Interface substitutions in a nanobody designed against a DUF1801 protein

The target is a DUF1801 domain-containing protein from an uncultured Litoreibacter species: MLDMTLTTLPAVFDDMPEAEAATLLEARDLIYAEAARLGVGPLEETLKWGQPSVVPPKKSGTTIRLGLLGGKAALFVHCQTTIIDQARELFGGVAEFSGNRALVLGGDPRATTHVICAALTYYQKR

The starting binder is a 123-residue nanobody: QVQLQESGGGLVQAGGSLRLSCTTSGLTLSKYYLSWFRQAPGEEREFVGAITVLVDKTDYADSVKGRFTISRDNAKNTFYLQMNSLKTEDTAVYYCAARLYYILSDSEDDYYWGQGTQVTVSS

Predicted structure:
């Protein structure tokens, strides 16, 4: 059985509907692009409590989980952050959020970029 | 149609051991986060432990670490909870549950659940 840290997240998503898998892969690519732009790294891909995760350095940011929520591609952030509450204030009319943890993908891509950047830099001083 | 069924519950004296089994049908174990939960009367259901089969990684609640062990038998579509050094506070209905590991979840609605098996630990 392959270690998830040695197997890319694309292989993890093989069993889900093709459209949702493609959406998650696009989100994963955006996480890496934004991390490069922000100078955040290295990123670790792993399973946290059984859930696919991208983990930035602890001094930089907080974990982003990727998967399905109610059958739709989504990102999860840590429940104690303010990321989703703040993103909802900015993008609630053009993107779907759930509770204080989730952005449902497929809406306005500016919401996705906002949540990703906020998670990657959550602990940084700017 | 995914089904889970617990077995192996019963009455045991404190300090004793008991092994629970969860027999599954309609799922491929390697795609799942396989879990045990328990619920005492008047309490919320609480997490006991789990195994992510794909990477063979276990997680346990602090209250059971070192005493409980989760294992699986893929050929029998079964996973187990070995409970050692049992205490009266381990008395509960024990449930097995399964979730696809790529499902984002803090909700019981994303798990398939067994019916529960009673474990009673007497002093």
């Amino acid at each position: 059985m392959l270690d998830m840290t040695l197997t890319t997240l694309p292989a993890v998503f093989d069993d889900m509907p093709e459209a949702e898998a493609a959406t998650l892969l696009e989100a994963r690519d955006l996480i890496y692009a934004e991390a490069a732009r922000l100078g955040v790294g290295p990123l670790e891909e792993t399973l946290k409590w059984g859930q696919p995760s991208v983990v930035p350095p602890k001094k930089s940011g907080t974990t982003i989980r990727l998967g399905l929520l109610g059958g739709k591609a989504a990102l999860f952030v840590h429940c104690q952050t303010t990321i989703i509450d703040q993103a909802r204030e900015l993008f609630g009319g053009v993107a779907e959020f759930s509770g204080n943890r989730a952005l449902v993908l497929g809406g306005d891509p500016r919401a996705t970029t906002h949540v990703i950047c906020a998670a990657l830099t959550y602990y940084q001083k700017r | 149609q995914v089904q889970l069924q617990e077995s192996g519950g019963g009455l045991v004296q404190a300090g004793g051991s008991l092994r629970l089994s969860c027999t599954t049908s309609g799922l491929t174990l390697s795609k799942y986060y396989l879990s045990w939960f328990r619920q005492a009367p008047g309490e919320e259901r609480e997490f006991v432990g789990a195994i992510t089969v794909l990477v063979d990684k276990t997680d346990y609640a602090d209250s059971v670490k070192g005493r409980f062990t989760i294992s699986r038998d893929n050929a029998k579509n079964t996973f187990y909870l070995q409970m050692n050094s049992l205490k009266t506070e381990d008395t509960a209905v024990y449930y097995c549950a399964a979730r696809l590991y790529y499902i984002l979840s803090d909700s019981e609605d994303d798990y398939y659940w067994g019916q529960g098996t009673q474990v009673t630990v007497s002093s």

Each chain is numbered sequentially, without an antibody scheme. All structures and binding changes are computed predictions, not measurements.

The site spans a helix carrying target V12 and D15, a turn at W49 and G50, and strands that include L47, Q51, R65 to L68, A74 and F76. The nanobody's CDR3 lies against the helix and strands, while CDR1, CDR2 and framework residues gather around the turn. All substitutions are in the binder.

The first mutant changes L to R at position 104 in CDR3, and predicted binding is greatly reduced. The leucine rests against target R65 to L68, A74 and F76, and its backbone hydrogen-bonds to that of L68. With arginine, the complex cannot be modelled reliably, plausibly because a long, charged side chain fits poorly on this largely nonpolar patch. Leucine stays.

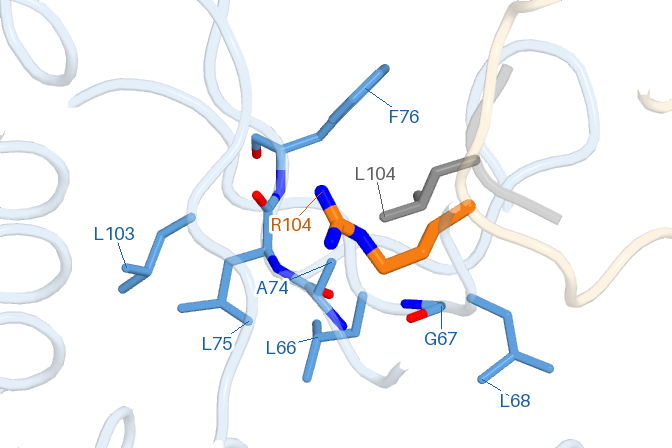
L to R at position 104, overlaid on the earlier design's pose, with the old side chain gray, the new one orange and target residues, including L68, A74 and F76, blue. These views use one predicted model apiece and draw its polar contacts as dashes; the text follows the consensus of the predictions, so the two can differ.

L to K at position 100: predicted binding improves greatly over the best design so far. This CDR3 leucine has no consistent partner, whereas lysine forms a salt bridge with target D15. Elsewhere, binder T52 gains contact with target L47, and binder D106 loses a salt bridge to target R101. The gain likely comes from putting a positive charge within reach of the acidic helix. K100 is carried forward.

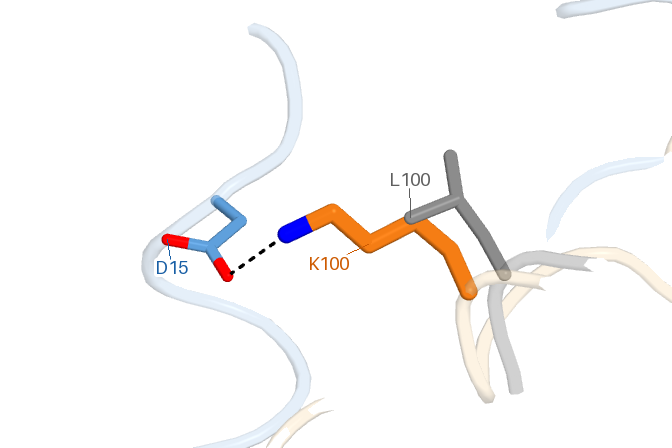
L to K at position 100, with target D15.

Changing Y to L at position 101 is expected to improve binding. The tyrosine contacts target V12, L47 and G50, and leucine keeps V12 and G50. Binder R99 also gains a hydrogen bond to the target G50 backbone, although binder Y102 loses some contact with the helix. A smaller nonpolar side chain may let CDR3 settle closer to the turn. L101 is kept.

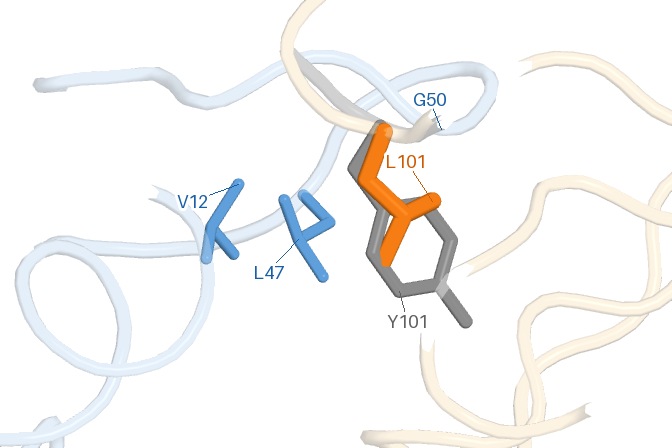
Y to L at position 101, with target V12, L47 and G50.

As for I to G at position 103, modelled binding suffers severely. The isoleucine only grazes target Q51 and L68, yet the mutant has no dependable placement on the target. Such light contacts do not explain the loss, but glycine's flexibility may loosen the loop between binder Y102 and L104, which both pair with the target backbone. Isoleucine is retained.

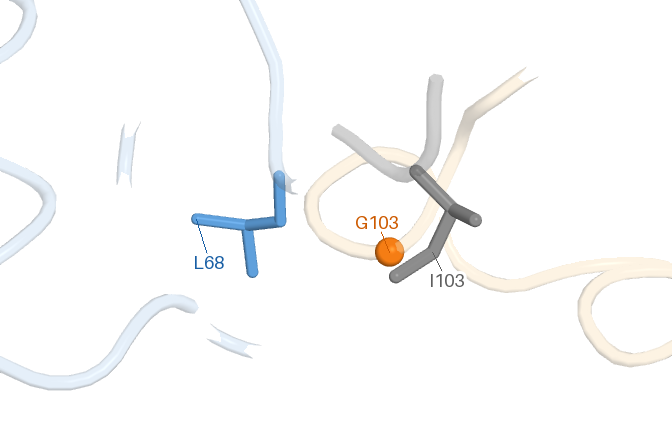
I to G at position 103, with target L68.

Following substitution of R to N at position 99, predicted binding falls sharply. The arginine hydrogen-bonds to the backbone of target W49 and G50, and no reliable complex emerges without it. Asparagine can also donate hydrogen bonds, but is probably too short to reach the turn. The substitution is dropped.

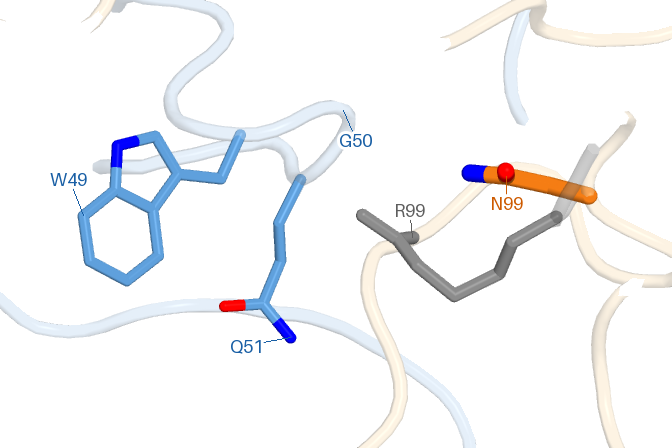
R to N at position 99, with target W49, G50 and Q51.

D to E at position 106: computed binding holds roughly steady against the best design so far. The aspartate has no persistent contact at this stage, and the longer glutamate only brushes target W49 and Q51. Keeping the charge while adding little contact is consistent with this result. D106 remains.

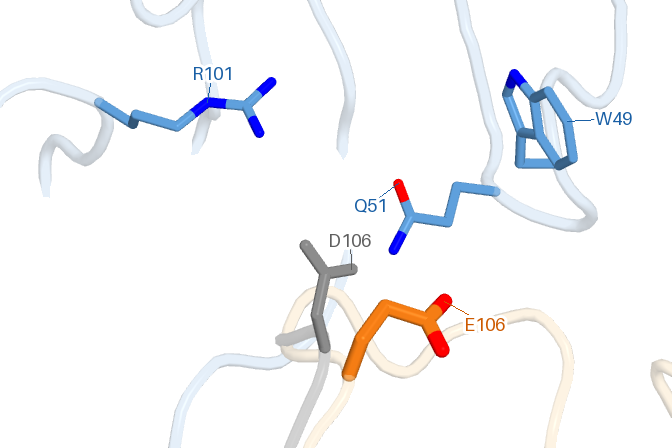
D to E at position 106, with target W49, Q51 and R101.

Combining R to D at position 99 with I to V at position 103 is predicted to impair binding severely. No trustworthy bound structure results. Aspartate reverses the charge and lacks arginine's hydrogen-bond donors for the target W49 and G50 backbone, while valine trims a side chain near target Q51 and L68. The asparagine mutant suggests that losing R99 could be enough, but valine's share is unknown. Neither is kept.

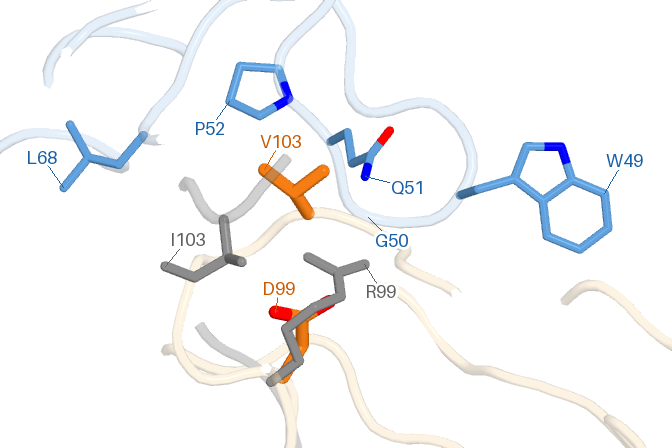
R to D at position 99 and I to V at position 103, overlaid on the earlier design's pose, with target W49, G50, Q51 and L68.

With V to Y at position 55 in CDR2, predicted binding suffers greatly. Valine sits against target L47. Tyrosine keeps that contact, adds target T46 and hydrogen-bonds to target T8, while binder L101 gains contact with L47 and binder L54 loses it. The added contacts do not account for the decline, though the bulky ring may disturb the seating of CDR2. Valine stays.

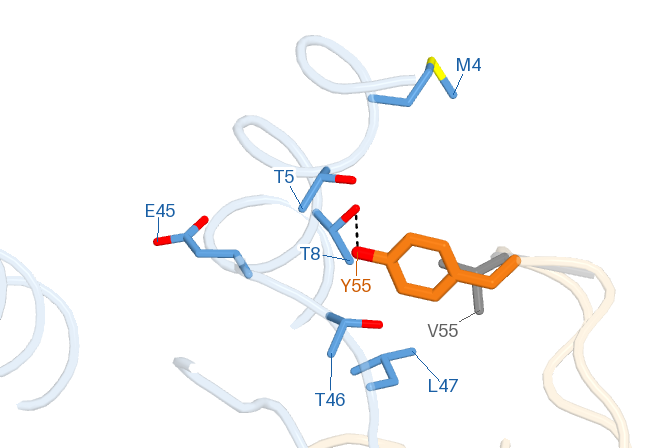
V to Y at position 55, with target T8, T46 and L47.

Following L to F at position 101 and L to I at position 104, modelled binding is much reduced. Binder L101 contacts target V12 and G50, and L104 covers the patch around target L68 and F76, but the mutant's position is uncertain. Phenylalanine restores aromatic bulk where leucine outperforms tyrosine, and isoleucine branches next to a hydrogen-bonded backbone. Either could spoil the fit, and both are discarded.

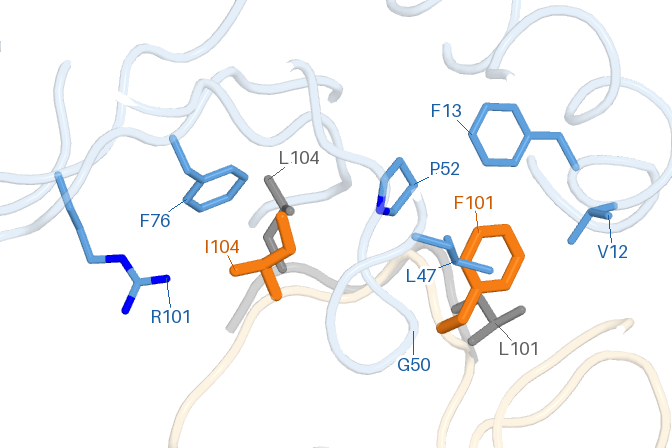
L to F at position 101 and L to I at position 104, with target V12, L47, G50 and F76.

Y to R at position 102: predicted binding deteriorates sharply against the best design so far. The tyrosine lies against target D15, M16 and L68 and pairs with the L68 backbone. Despite the nearby aspartate, arginine yields no well-defined complex, suggesting that ring packing matters more here than an extra positive charge. Y102 is retained.

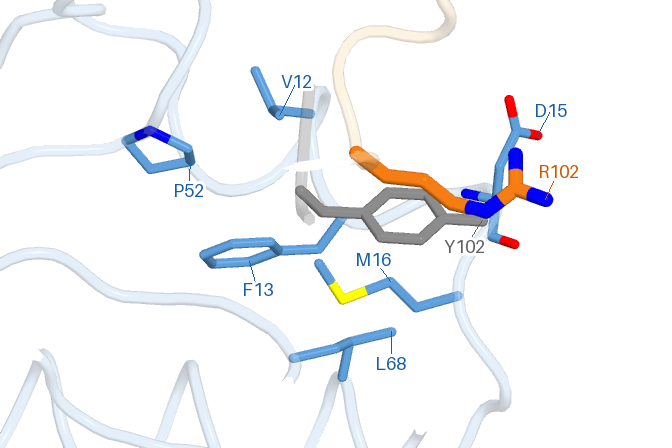
Y to R at position 102, with target V12, D15, M16 and L68.

Changing S to R at position 105 is expected to impair binding greatly. Serine makes only glancing contact with target Q51, L68 and L69, as does arginine with W49, Q51 and F76. Binder Y102 gains helix contacts, but binder L54 and D59 lose their packing on target L47 and W49, respectively, and R99 loses its bond to target G50. The larger side chain may shift the nanobody away from the turn. Serine stays.

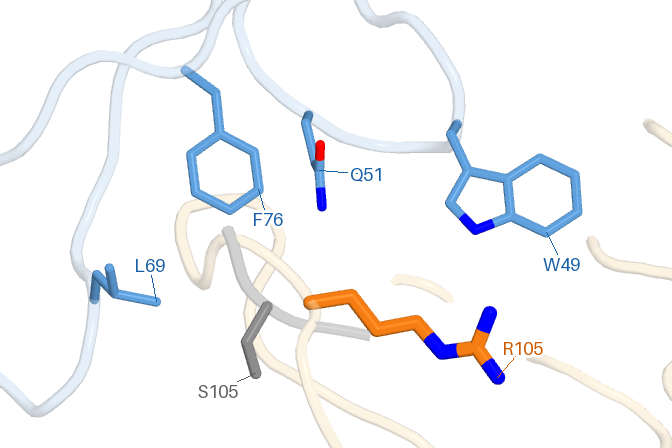
S to R at position 105, with target W49, Q51, L69 and F76.

With Y to F at position 33 in CDR1 and T to S at position 52 in CDR2, predicted binding improves. Phenylalanine preserves the ring contacts with target W49 and G50, while serine touches target L47 more lightly than threonine does. Binder K57 gains a hydrogen bond to the L47 backbone, and binder L54 and L101 reach target A11 and L47, respectively. Removing a hydroxyl and a methyl group may allow a closer fit, although neither substitution can be credited alone. Both are carried forward.

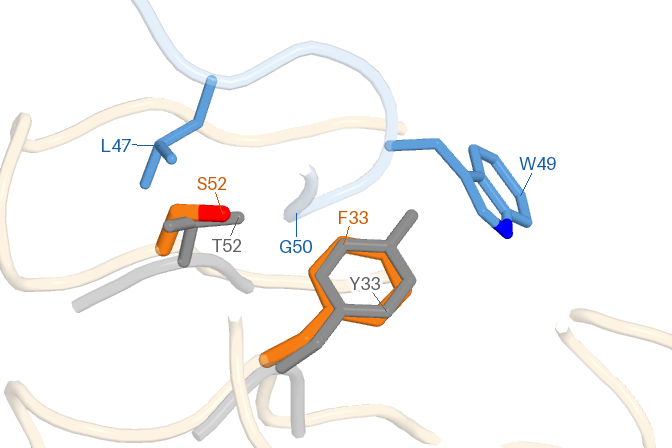
Y to F at position 33 and T to S at position 52, with target L47, W49 and G50.

Following D to T at position 59 in CDR2, computed binding is essentially unaltered. Threonine rests against target W49, which aspartate only skims, but binder L54 loses contact with target A11. These small changes may offset each other. D59 remains.

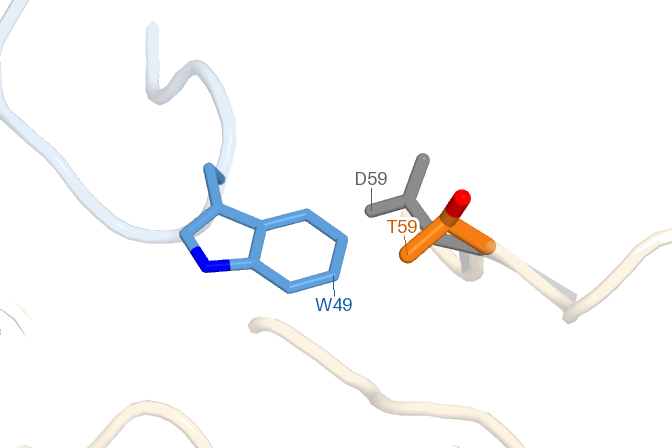
D to T at position 59, with target W49.

Y to F at position 102 with I to R at position 103: predicted binding falls far below that of the best design so far. Binder Y102 contacts target V12, D15, M16 and L68, and the I103 backbone now hydrogen-bonds to target Q51. The mutant cannot be placed with confidence. The missing hydroxyl, the new charge or both could be responsible, and neither substitution is kept.

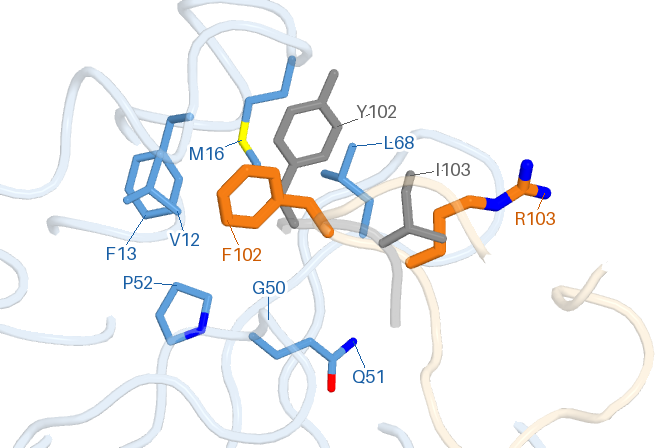
Y to F at position 102 and I to R at position 103, with target V12, M16, Q51 and L68.

Combining F to H at position 33 with S to G at position 52 is predicted to weaken binding greatly. The phenylalanine lies on target W49 and G50, and the serine lightly meets L47 and G50. The mutant gives no reliable bound arrangement. A more polar ring may pack less well against tryptophan, and glycine may loosen CDR2, but the effects cannot be separated. Both are dropped.

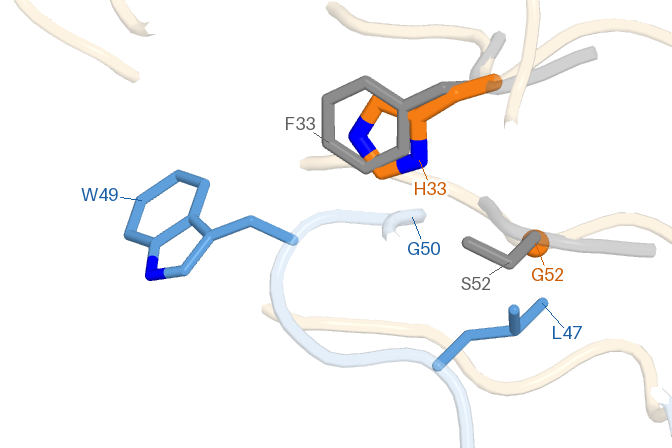
F to H at position 33 and S to G at position 52, with target L47, W49 and G50.

The best design overall carries Y to F at position 33, T to S at position 52, L to K at position 100 and Y to L at position 101. Its interface is modelled with confidence, and its predicted binding is far better than that of the starting nanobody.

Its sequence is: QVQLQESGGGLVQAGGSLRLSCTTSGLTLSKYFLSWFRQAPGEEREFVGAISVLVDKTDYADSVKGRFTISRDNAKNTFYLQMNSLKTEDTAVYYCAARKLYILSDSEDDYYWGQGTQVTVSS

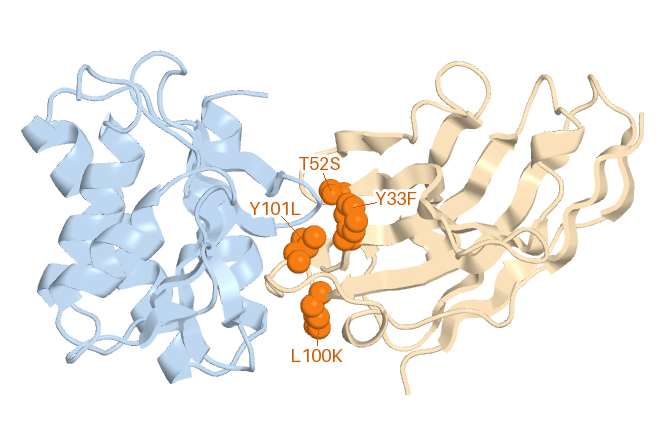
The final complex, with the target pale blue, the binder pale orange and the side chains that differ from the start as orange spheres.

Against this target, the predictions favor an interface carried by CDR3. Binder R99 supplies long hydrogen-bond donors to the backbone of target W49 and G50, and K100 supplies a positive charge for target D15. Leucine suits position 101 better than tyrosine does. Binder Y102 and L104 provide aromatic and aliphatic packing while pairing with the target L68 backbone, with isoleucine favored between them. Around target L47 to G50, the preferred combination is phenylalanine at 33 with serine at 52, alongside a compact valine at 55. Positions 59 and 106 tolerate the modest changes tried.

The predictions disfavor arginine at 102, 104 or 105, a short side chain at 99, glycine at 103 and a bulky ring at 55, even when that ring adds contacts. Light contact does not make a position free to change, as 103 and 105 show.